# Tuning a nanobody against a Shewanella thioredoxin-domain protein

The target is a thioredoxin domain-containing protein from Shewanella, possibly just one domain of it. The site is mostly helical, with neighbouring loops, and mixes hydrophobic, polar and charged side chains.

Target sequence: MIRRGLMLGLWLFAGSLTAAPLLTAQSLDARAAIMAGQRWVSICWSLDCPACIRELGELKSLLPQIDRERLLLINTDADADREQEQEQLLAQLGLTALPQLSFADGQEQQGRFLLDPSWYGELPRTFFIDESGNWKGKSGLVEQQWLRQWLTQDEASKQTAQQ

Starting nanobody, 116 residues: QVQLVESGGGLVQPRGSLRLSCAASGFTDDYLLMSWYRQAPGKEREMVSTILAAGVPINYSDSVKGRFTISRDNAKNTVYLHMNSLKPEDTAVYYCNALFVYGDPWGQGTQVTVSS

Folding the sequences together gives this model.
């Protein structure tokens, strides 16, 4: 019984891994509402971006140190035919439990505009969102210690310490 | 350190086939993906195909789709490029590359020449 569940990687696991919900104005607003008043980060990535995949691989060491709900993964492939490969990569990296959104098929330009009209789509791309909901984008690799520092410096926790 | 060694190149007739191998040695347990690249004379190195450590192919360049197949040995130490229906424009040095969190070693390359 235990050997069968461990060995075969049942298709139920693959079947229960569903494609990330689509990035829309509504889904982005819903995520922002959940995170209101908190610092969080959205990480854009693509199967065509080895540097992105390296950054995602680095997240394993960070996850035990942060609230994982504060990381949003955004896939920018905009290609419905690649959903299985996207899911398999995140499973390989141990990241399937993180919040996720994906650009709709063929909608790369619309997805970029929703996130940041001034962004040309270069990857890696990370958005840092502050407690007031302001987005600041950074292109290129982001150091793990800076991500940790950003995500653990909650102004709400500083206010609690003043009693 | 990880070393990558390509083999299987050579001279082949048009419409012929070759299988390239990339043998990895060293601490290889934590690579993220492996790729084949190629560089023709006077051109920049270009991606040919990419496979996840889990053995899932994720990329083929448009110029090789339907003709080339990337695959991985179950022992995790060898990646293959199966090249069919070869054309003179496939002539290049073929390199394998492994992506790790802390590095991306390259092999030394293997020459593939398709006669015109």
């Amino acid at each position: 019984m235990i050997r069968r569940g461990l060995m075969l990687g049942l298709w139920l696991f693959a079947g229960s891994l569903t494609a990330a919900p689509l990035l829309t104005a509504q889904s982005l607003d819903a995520r922002a509402a959940i995170m209101a008043g908190q610092r969080w980060v959205s990480i854009c990535w693509s199967l065509d971006c080895p540097a992105c995949i390296r950054e995602l691989g680095e997240l394993k060491s960070l996850l035990p140190q942060i609230d994982r709900e504060r990381l949003l993964l955004i896939n920018t492939d905009a290609d419905a035919d690649r959903e299985q490969e996207q899911e398999q990569l995140l499973a390989q990296l141990g990241l399937t439990a993180l919040p996720q959104l994906s650009f709709a098929d063929g909608q790369e330009q619309q997805g970029r505009f929703l996130l940041d009209p001034s962004w040309y789509g270069e990857l890696p791309r990370t958005f840092f969102i502050d407690e007031s909901g302001n987005w600041k984008g950074k292109s290129g690799l982001v150091e793990q210690q800076w991500l940790r520092q950003w995500l653990t410096q909650d102004e709400a926790s500083k206010q609690t310490a003043q009693q | 350190q990880v070393q990558l060694v390509e083999s299987g190149g050579g001279l082949v007739q048009p419409r012929g086939s070759l299988r390239l191998s990339c043998a990895a040695s060293g601490f290889t347990d934590d690579y993220l993906l492996m790729s084949w690249y190629r560089q023709a004379p006077g051109k920049e190195r270009e991606m040919v195909s990419t496979i996840l450590a889990a053995g899932v192919p994720i990329n083929y360049s448009d110029s090789v789709k339907g003709r080339f197949t990337i695959s991985r040995d179950n022992a995790k130490n060898t990646v293959y490029l199966h090249m069919n229906s070869l054309k003179p424009e496939d002539t290049a040095v073929y390199y394998c590359n492994a992506l790790f969190v802390y590095g991306d070693p390259w092999g030394q390359g293997t020459q593939v020449t398709v006669s015109s």

Numbering runs sequentially along each chain, without any antibody scheme. All structures here, and all verdicts on binding, are computed rather than measured. Each mutant is built from, and compared with, the best design so far, called the baseline.

## 1. P57R

The binder's Pro57, in CDR2, only grazes the target's Glu85. Would P57R hurt binding?

Prediction: Yes, badly. The model finds no reliable pose. Arginine could in principle pair with Glu85, but proline's rigidity may matter more, holding its CDR2 neighbours in place.

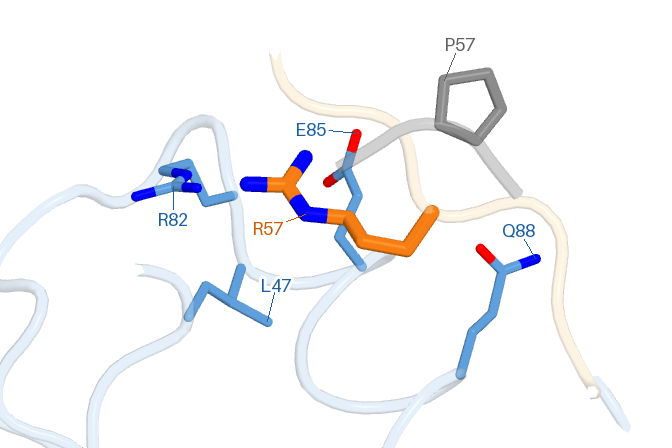
P57R laid onto the baseline pose, with the old side chain gray, the new one orange, and target residues including Arg82 and Glu85 blue. Each close-up shows one of several predicted models, with close polar atoms joined by dashes; the description keeps to bonds found in a majority of the models.

## 2. V101E

In the binder's CDR3, Val101 rests against the target's Gly57 and Glu58. Does V101E weaken binding?

Prediction: Yes, severely. No convincing complex emerges. The substitution probably trades a snug nonpolar contact for repulsion from Glu58.

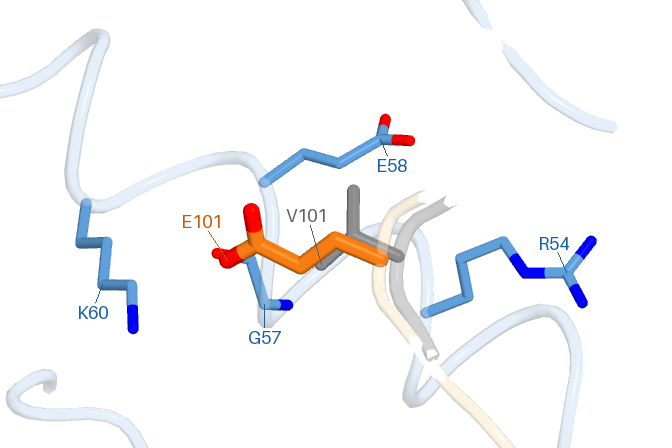
V101E near the target's Arg54, Gly57, Glu58 and Lys60.

## 3. L32Y/N59V/D104Q

The binder's Leu32 (CDR1) contacts the target's Ile53 and hydrogen-bonds to Gln92 through its backbone. Binder Asn59 (CDR2) hydrogen-bonds to the target's Asp48, Arg82 and Leu47 backbone, while binder Asp104 (CDR3) forms a salt bridge with Arg54. Does L32Y/N59V/D104Q improve or spoil binding?

Prediction: It spoils it badly. The nanobody has no dependable placement. Added bulk, lost polar groups or lost charge could each be responsible.

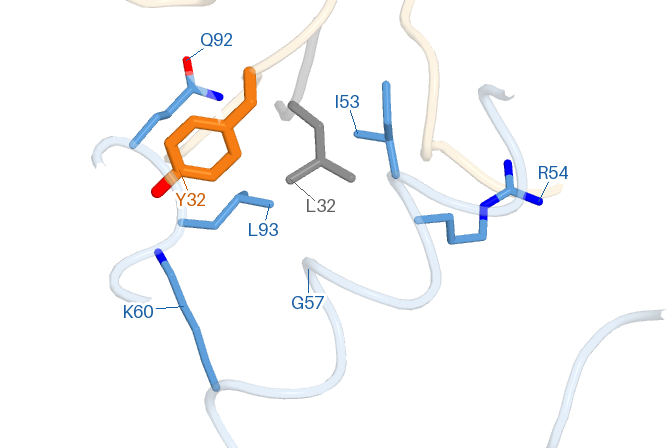
L32Y laid onto the baseline pose, near the target's Ile53, Arg54 and Gln92.

## 4. L32F/F100Y/G103S

Binder Leu32 sits on the target's Ile53. In CDR3, Phe100's backbone bonds to the target's Arg54, which Gly103 just brushes. Can L32F/F100Y/G103S out-bind the baseline?

Prediction: No, it falls far short. The pose is again uncertain. Like the previous mutant, it puts a ring at position 32, which suggests crowding without proving it.

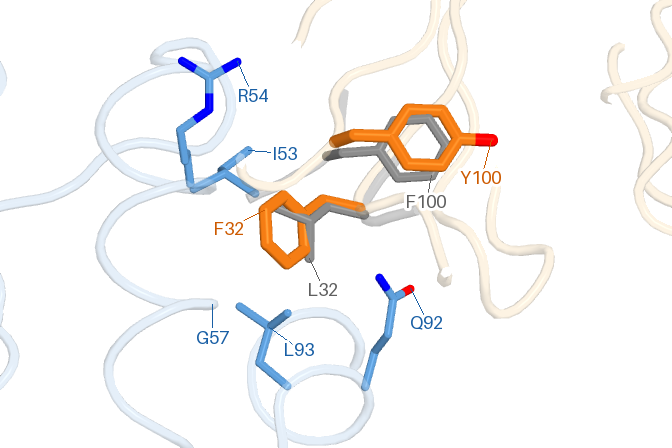
L32F and F100Y near the target's Ile53, Arg54 and Gln92.

## 5. Y31L

The binder's Tyr31, in CDR1, makes glancing contact with the target's Gln92. Would swapping in Y31L be an upgrade?

Prediction: Yes, an upgrade. Leucine touches Gln92 just as lightly, so the contacts don't explain the gain. Y31L joins the baseline.

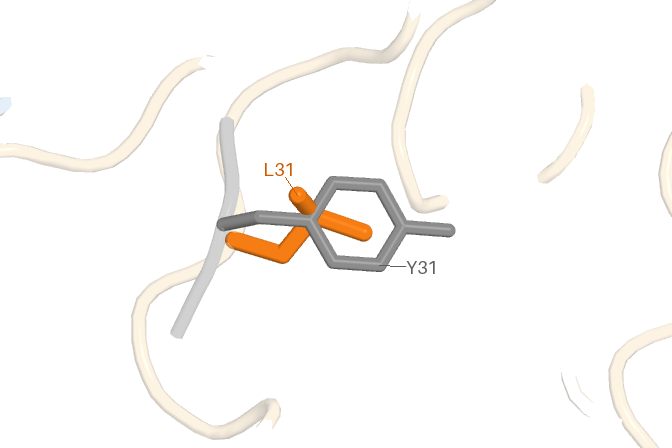
Y31L, with no target residue close enough to draw.

## 6. L31P/N59W/V101I

Binder Leu31 skims the target's Gln92, Asn59 bonds to Arg82 and the Leu47 backbone, and Val101 lies on Gly57 and Glu58. How does L31P/N59W/V101I affect the bound state?

Prediction: It is destabilised. The pose shifts, and Pro31 has no lasting contact. Trp59 keeps the Leu47 bond and meets the target's Pro50, Ile53 and Leu89, but loses Arg82. Ile101 moves onto the target's Lys60.

Elsewhere, the binder's Met47 gains contact with Pro50, and its Leu52 and Val56 with Gln92. But Leu32 lets go of Ile53, and both Leu32 and Ala53 lose their backbone bonds to Gln92. The new packing apparently cannot repay those losses.

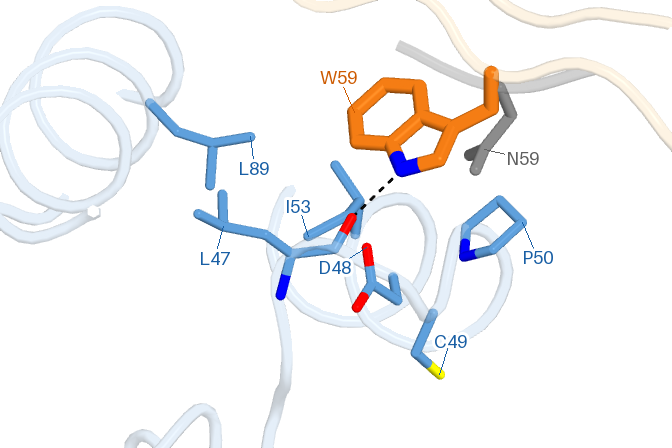
N59W, with the old binder laid onto the new pose, near the target's Leu47, Pro50, Ile53 and Leu89.

## 7. A54I

The binder's Ala54, in CDR2, hydrogen-bonds to the target's Gln92 through its backbone. Would A54I hurt binding?

Prediction: No, it should help. Ile54 keeps that bond and also nestles against Gln88 and Gln92. Glutamine has a polar tip but a nonpolar stem, which the larger side chain likely covers. A54I is carried forward.

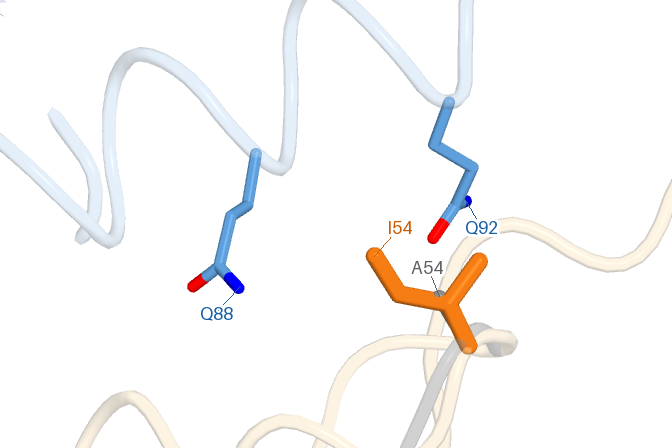
A54I beside the target's Gln88 and Gln92.

## 8. L33R

The binder's Leu33, in CDR1, leans on the target's Ile53. Does L33R weaken binding?

Prediction: Yes, greatly. Arg33 contacts the target's Pro50 instead, and binder Asn59 loses its bonds to Leu47 and Arg82. A long, charged side chain seems to fit this nonpolar patch poorly, disturbing contacts beyond its own.

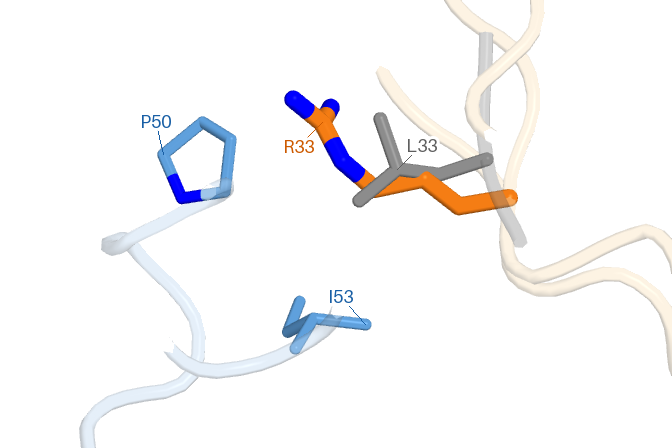
L33R beside the target's Pro50 and Ile53.

## 9. L32F/L99Y/D104E

Binder Leu32 now touches the target's Ile53 and Arg54. Leu99, in CDR3, covers those and Pro50, while Asp104 pairs with Arg54. Does L32F/L99Y/D104E improve or spoil binding?

Prediction: It spoils it severely. No trustworthy pose results. Glutamate preserves the charge, so crowding by the rings is a plausible cause, though no substitution is isolated.

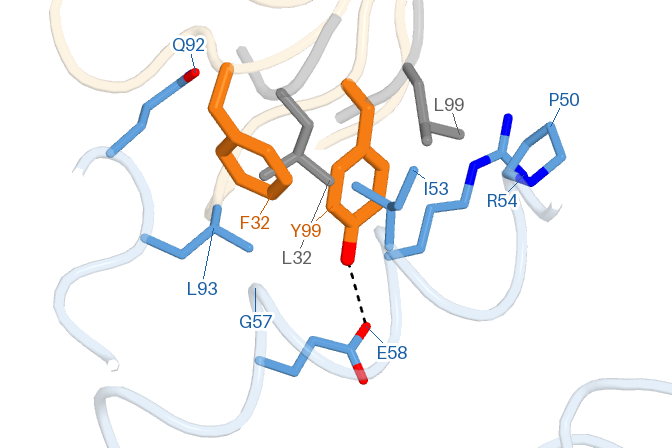
L32F and L99Y near the target's Pro50, Ile53 and Arg54.

## 10. L33F/L99Y/F100I

The binder's Leu33 and Leu99 both meet the target's Ile53, and Phe100's backbone holds Arg54. Can L33F/L99Y/F100I out-bind the baseline?

Prediction: No, it trails far behind. The model cannot place it with confidence. Aromatic rings may again be too bulky around Ile53, although F100I could also contribute.

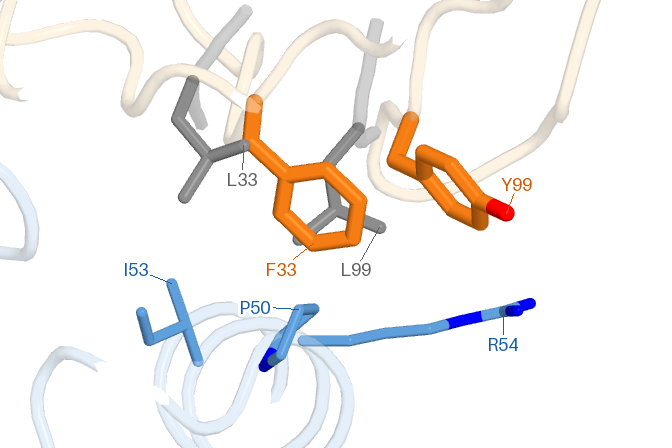
L99Y and L33F near the target's Pro50, Ile53 and Arg54.

## 11. T28I

The binder's Thr28, in CDR1, has no persistent contact with the target. Would swapping in T28I be an upgrade?

Prediction: No, more of a wash. Ile28 also stays clear of the target, so its nonpolar surface presumably has nothing to cover. The baseline keeps threonine.

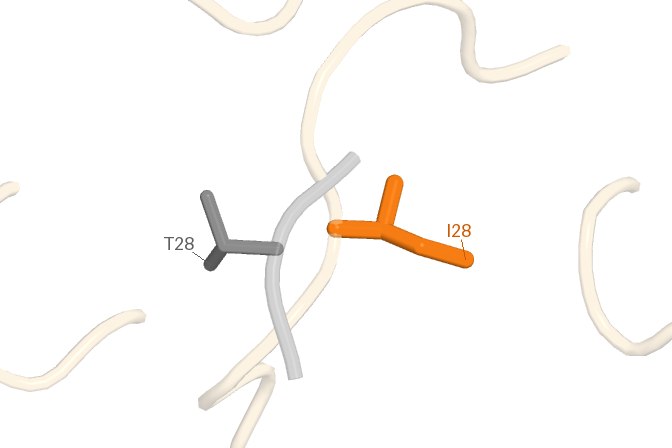
T28I, with no target residue within drawing range.

## 12. L33S/F100L/V101L

Binder Leu33 touches the target's Ile53, Phe100's backbone bonds to Arg54, and Val101 covers Gly57 and Glu58. What does L33S/F100L/V101L do to the bound state?

Prediction: It is stabilised. Ser33 gives up regular contact with the target, while Leu100 and Leu101 keep their predecessors' partners. Serine may relieve crowding, or Leu101 may better fill the space over Gly57, but the credit cannot be divided. All three enter the baseline.

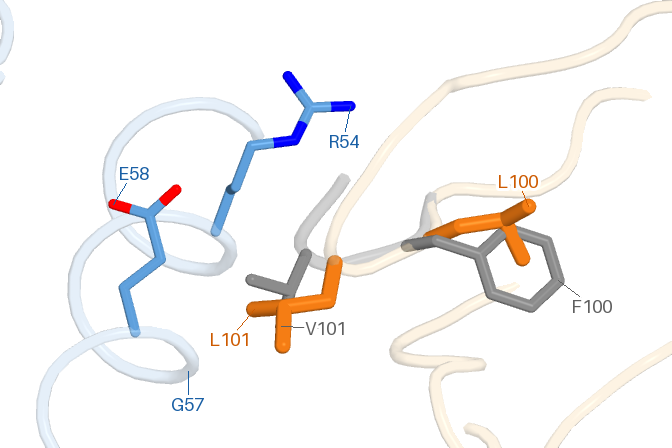
V101L and F100L near the target's Arg54, Gly57 and Glu58.

## 13. L32S

Binder Leu32 lies against the target's Ile53 and Arg54, with its backbone bonded to Gln92. Would L32S hurt binding?

Prediction: Yes, badly. No reliable pose survives. Serine could still offer the backbone bond, so leucine's side chain appears to matter in itself. Since the mutants with rings here also fare poorly, a medium-sized nonpolar residue may fit best.

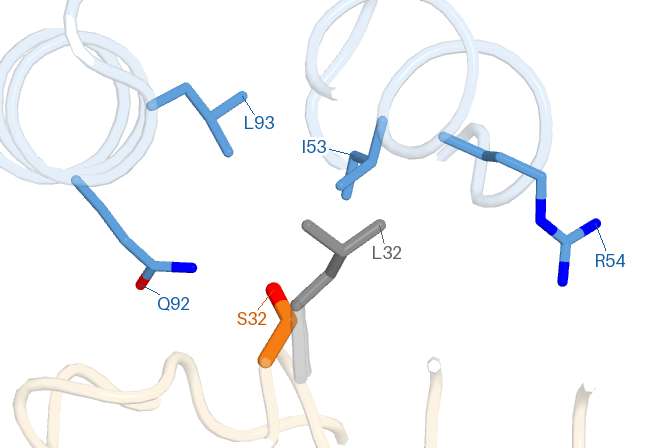
L32S laid onto the baseline pose, near the target's Ile53, Arg54, Gln92 and Leu93.

## 14. L100F/L101P/G103L

The backbones of binder Leu100 and Gly103 both now bond to the target's Arg54, and Leu101 covers Gly57 and Glu58. Does L100F/L101P/G103L weaken binding?

Prediction: Yes, greatly. Phe100 keeps its bond, and Pro101 retains the packing while adding a backbone bond to Arg54. Leu103, however, only grazes that arginine. Losing glycine's flexibility or adding proline's stiffness may strain CDR3, and earlier baselines tolerate Phe100.

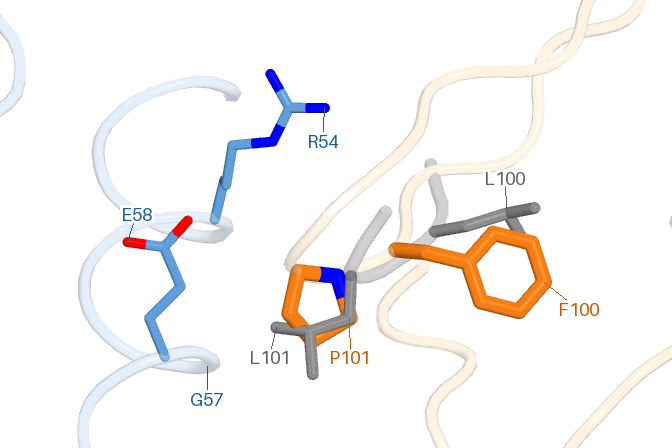
L101P and L100F near the target's Arg54, Gly57 and Glu58.

## 15. P57N/I58Y/N59Y

In the binder's CDR2, Pro57 brushes the target's Glu85. Ile58 contacts Leu47 and Glu85, with a backbone bond to Arg82, and Asn59 bonds to Leu47 and Arg82. Does P57N/I58Y/N59Y improve or spoil binding?

Prediction: It spoils it badly. The pose becomes unreliable. Removing proline may be enough, as with P57R, though the tyrosines could also crowd the target's loops.

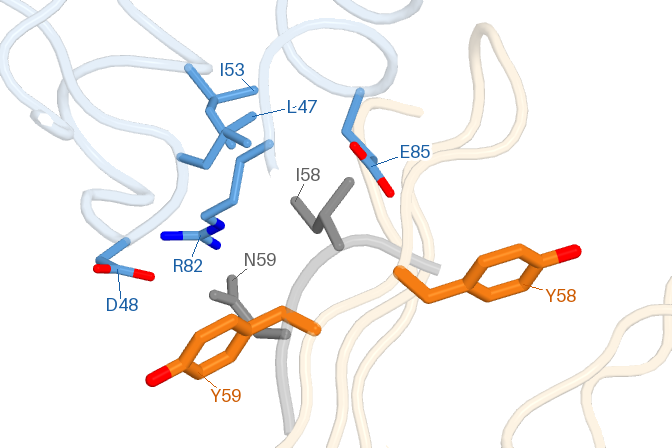
N59Y and I58Y laid onto the baseline pose, near the target's Leu47, Asp48, Arg82 and Glu85.

## What this target wants

The best design is mutant 12, which carries Y31L/L33S/A54I/F100L/V101L. It has a confidently modelled interface and is predicted to bind far better than the starting nanobody.

Final sequence: QVQLVESGGGLVQPRGSLRLSCAASGFTDDLLSMSWYRQAPGKEREMVSTILAIGVPINYSDSVKGRFTISRDNAKNTVYLHMNSLKPEDTAVYYCNALLLYGDPWGQGTQVTVSS

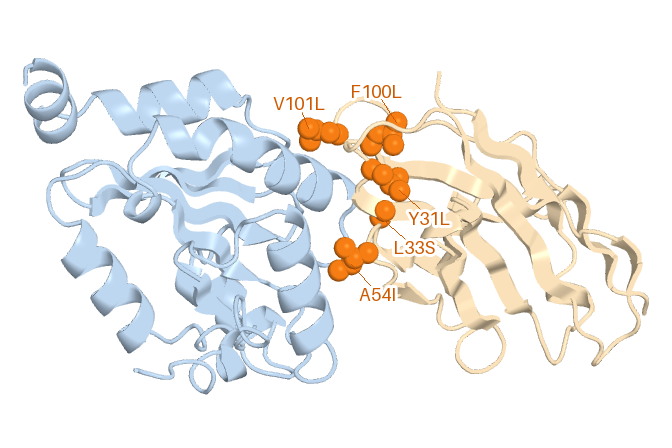
The final complex, with the target pale blue, the binder pale orange, and side chains that differ from the start as orange spheres.

The predictions favor medium-sized aliphatic side chains against the target's helices. Binder Leu32 and Leu99 cover the patch around the target's Ile53, Leu101 lies over Gly57 and Glu58, and Leu52, Ile54 and Val56 cover the stretch containing Gln88, Leu89 and Gln92. Leucine is preferred to tyrosine at binder position 31, and position 33 can be small.

They also favor preserving the hydrogen bonds, many of which use the binder's backbone. Positions 32, 53 and 54 hold the target's Gln92, Leu100 and Gly103 hold Arg54, and Ile58 and Asn59 engage Leu47 and Arg82. Binder Asp104's early salt bridge is not among the final contacts.

Single substitutions warn against serine at binder position 32, arginine at 33 or in place of Pro57, and glutamate at 101. Combined substitutions suggest, less firmly, avoiding aromatic rings at 32, 33, 58, 59 and 99, and leaving Gly103 alone.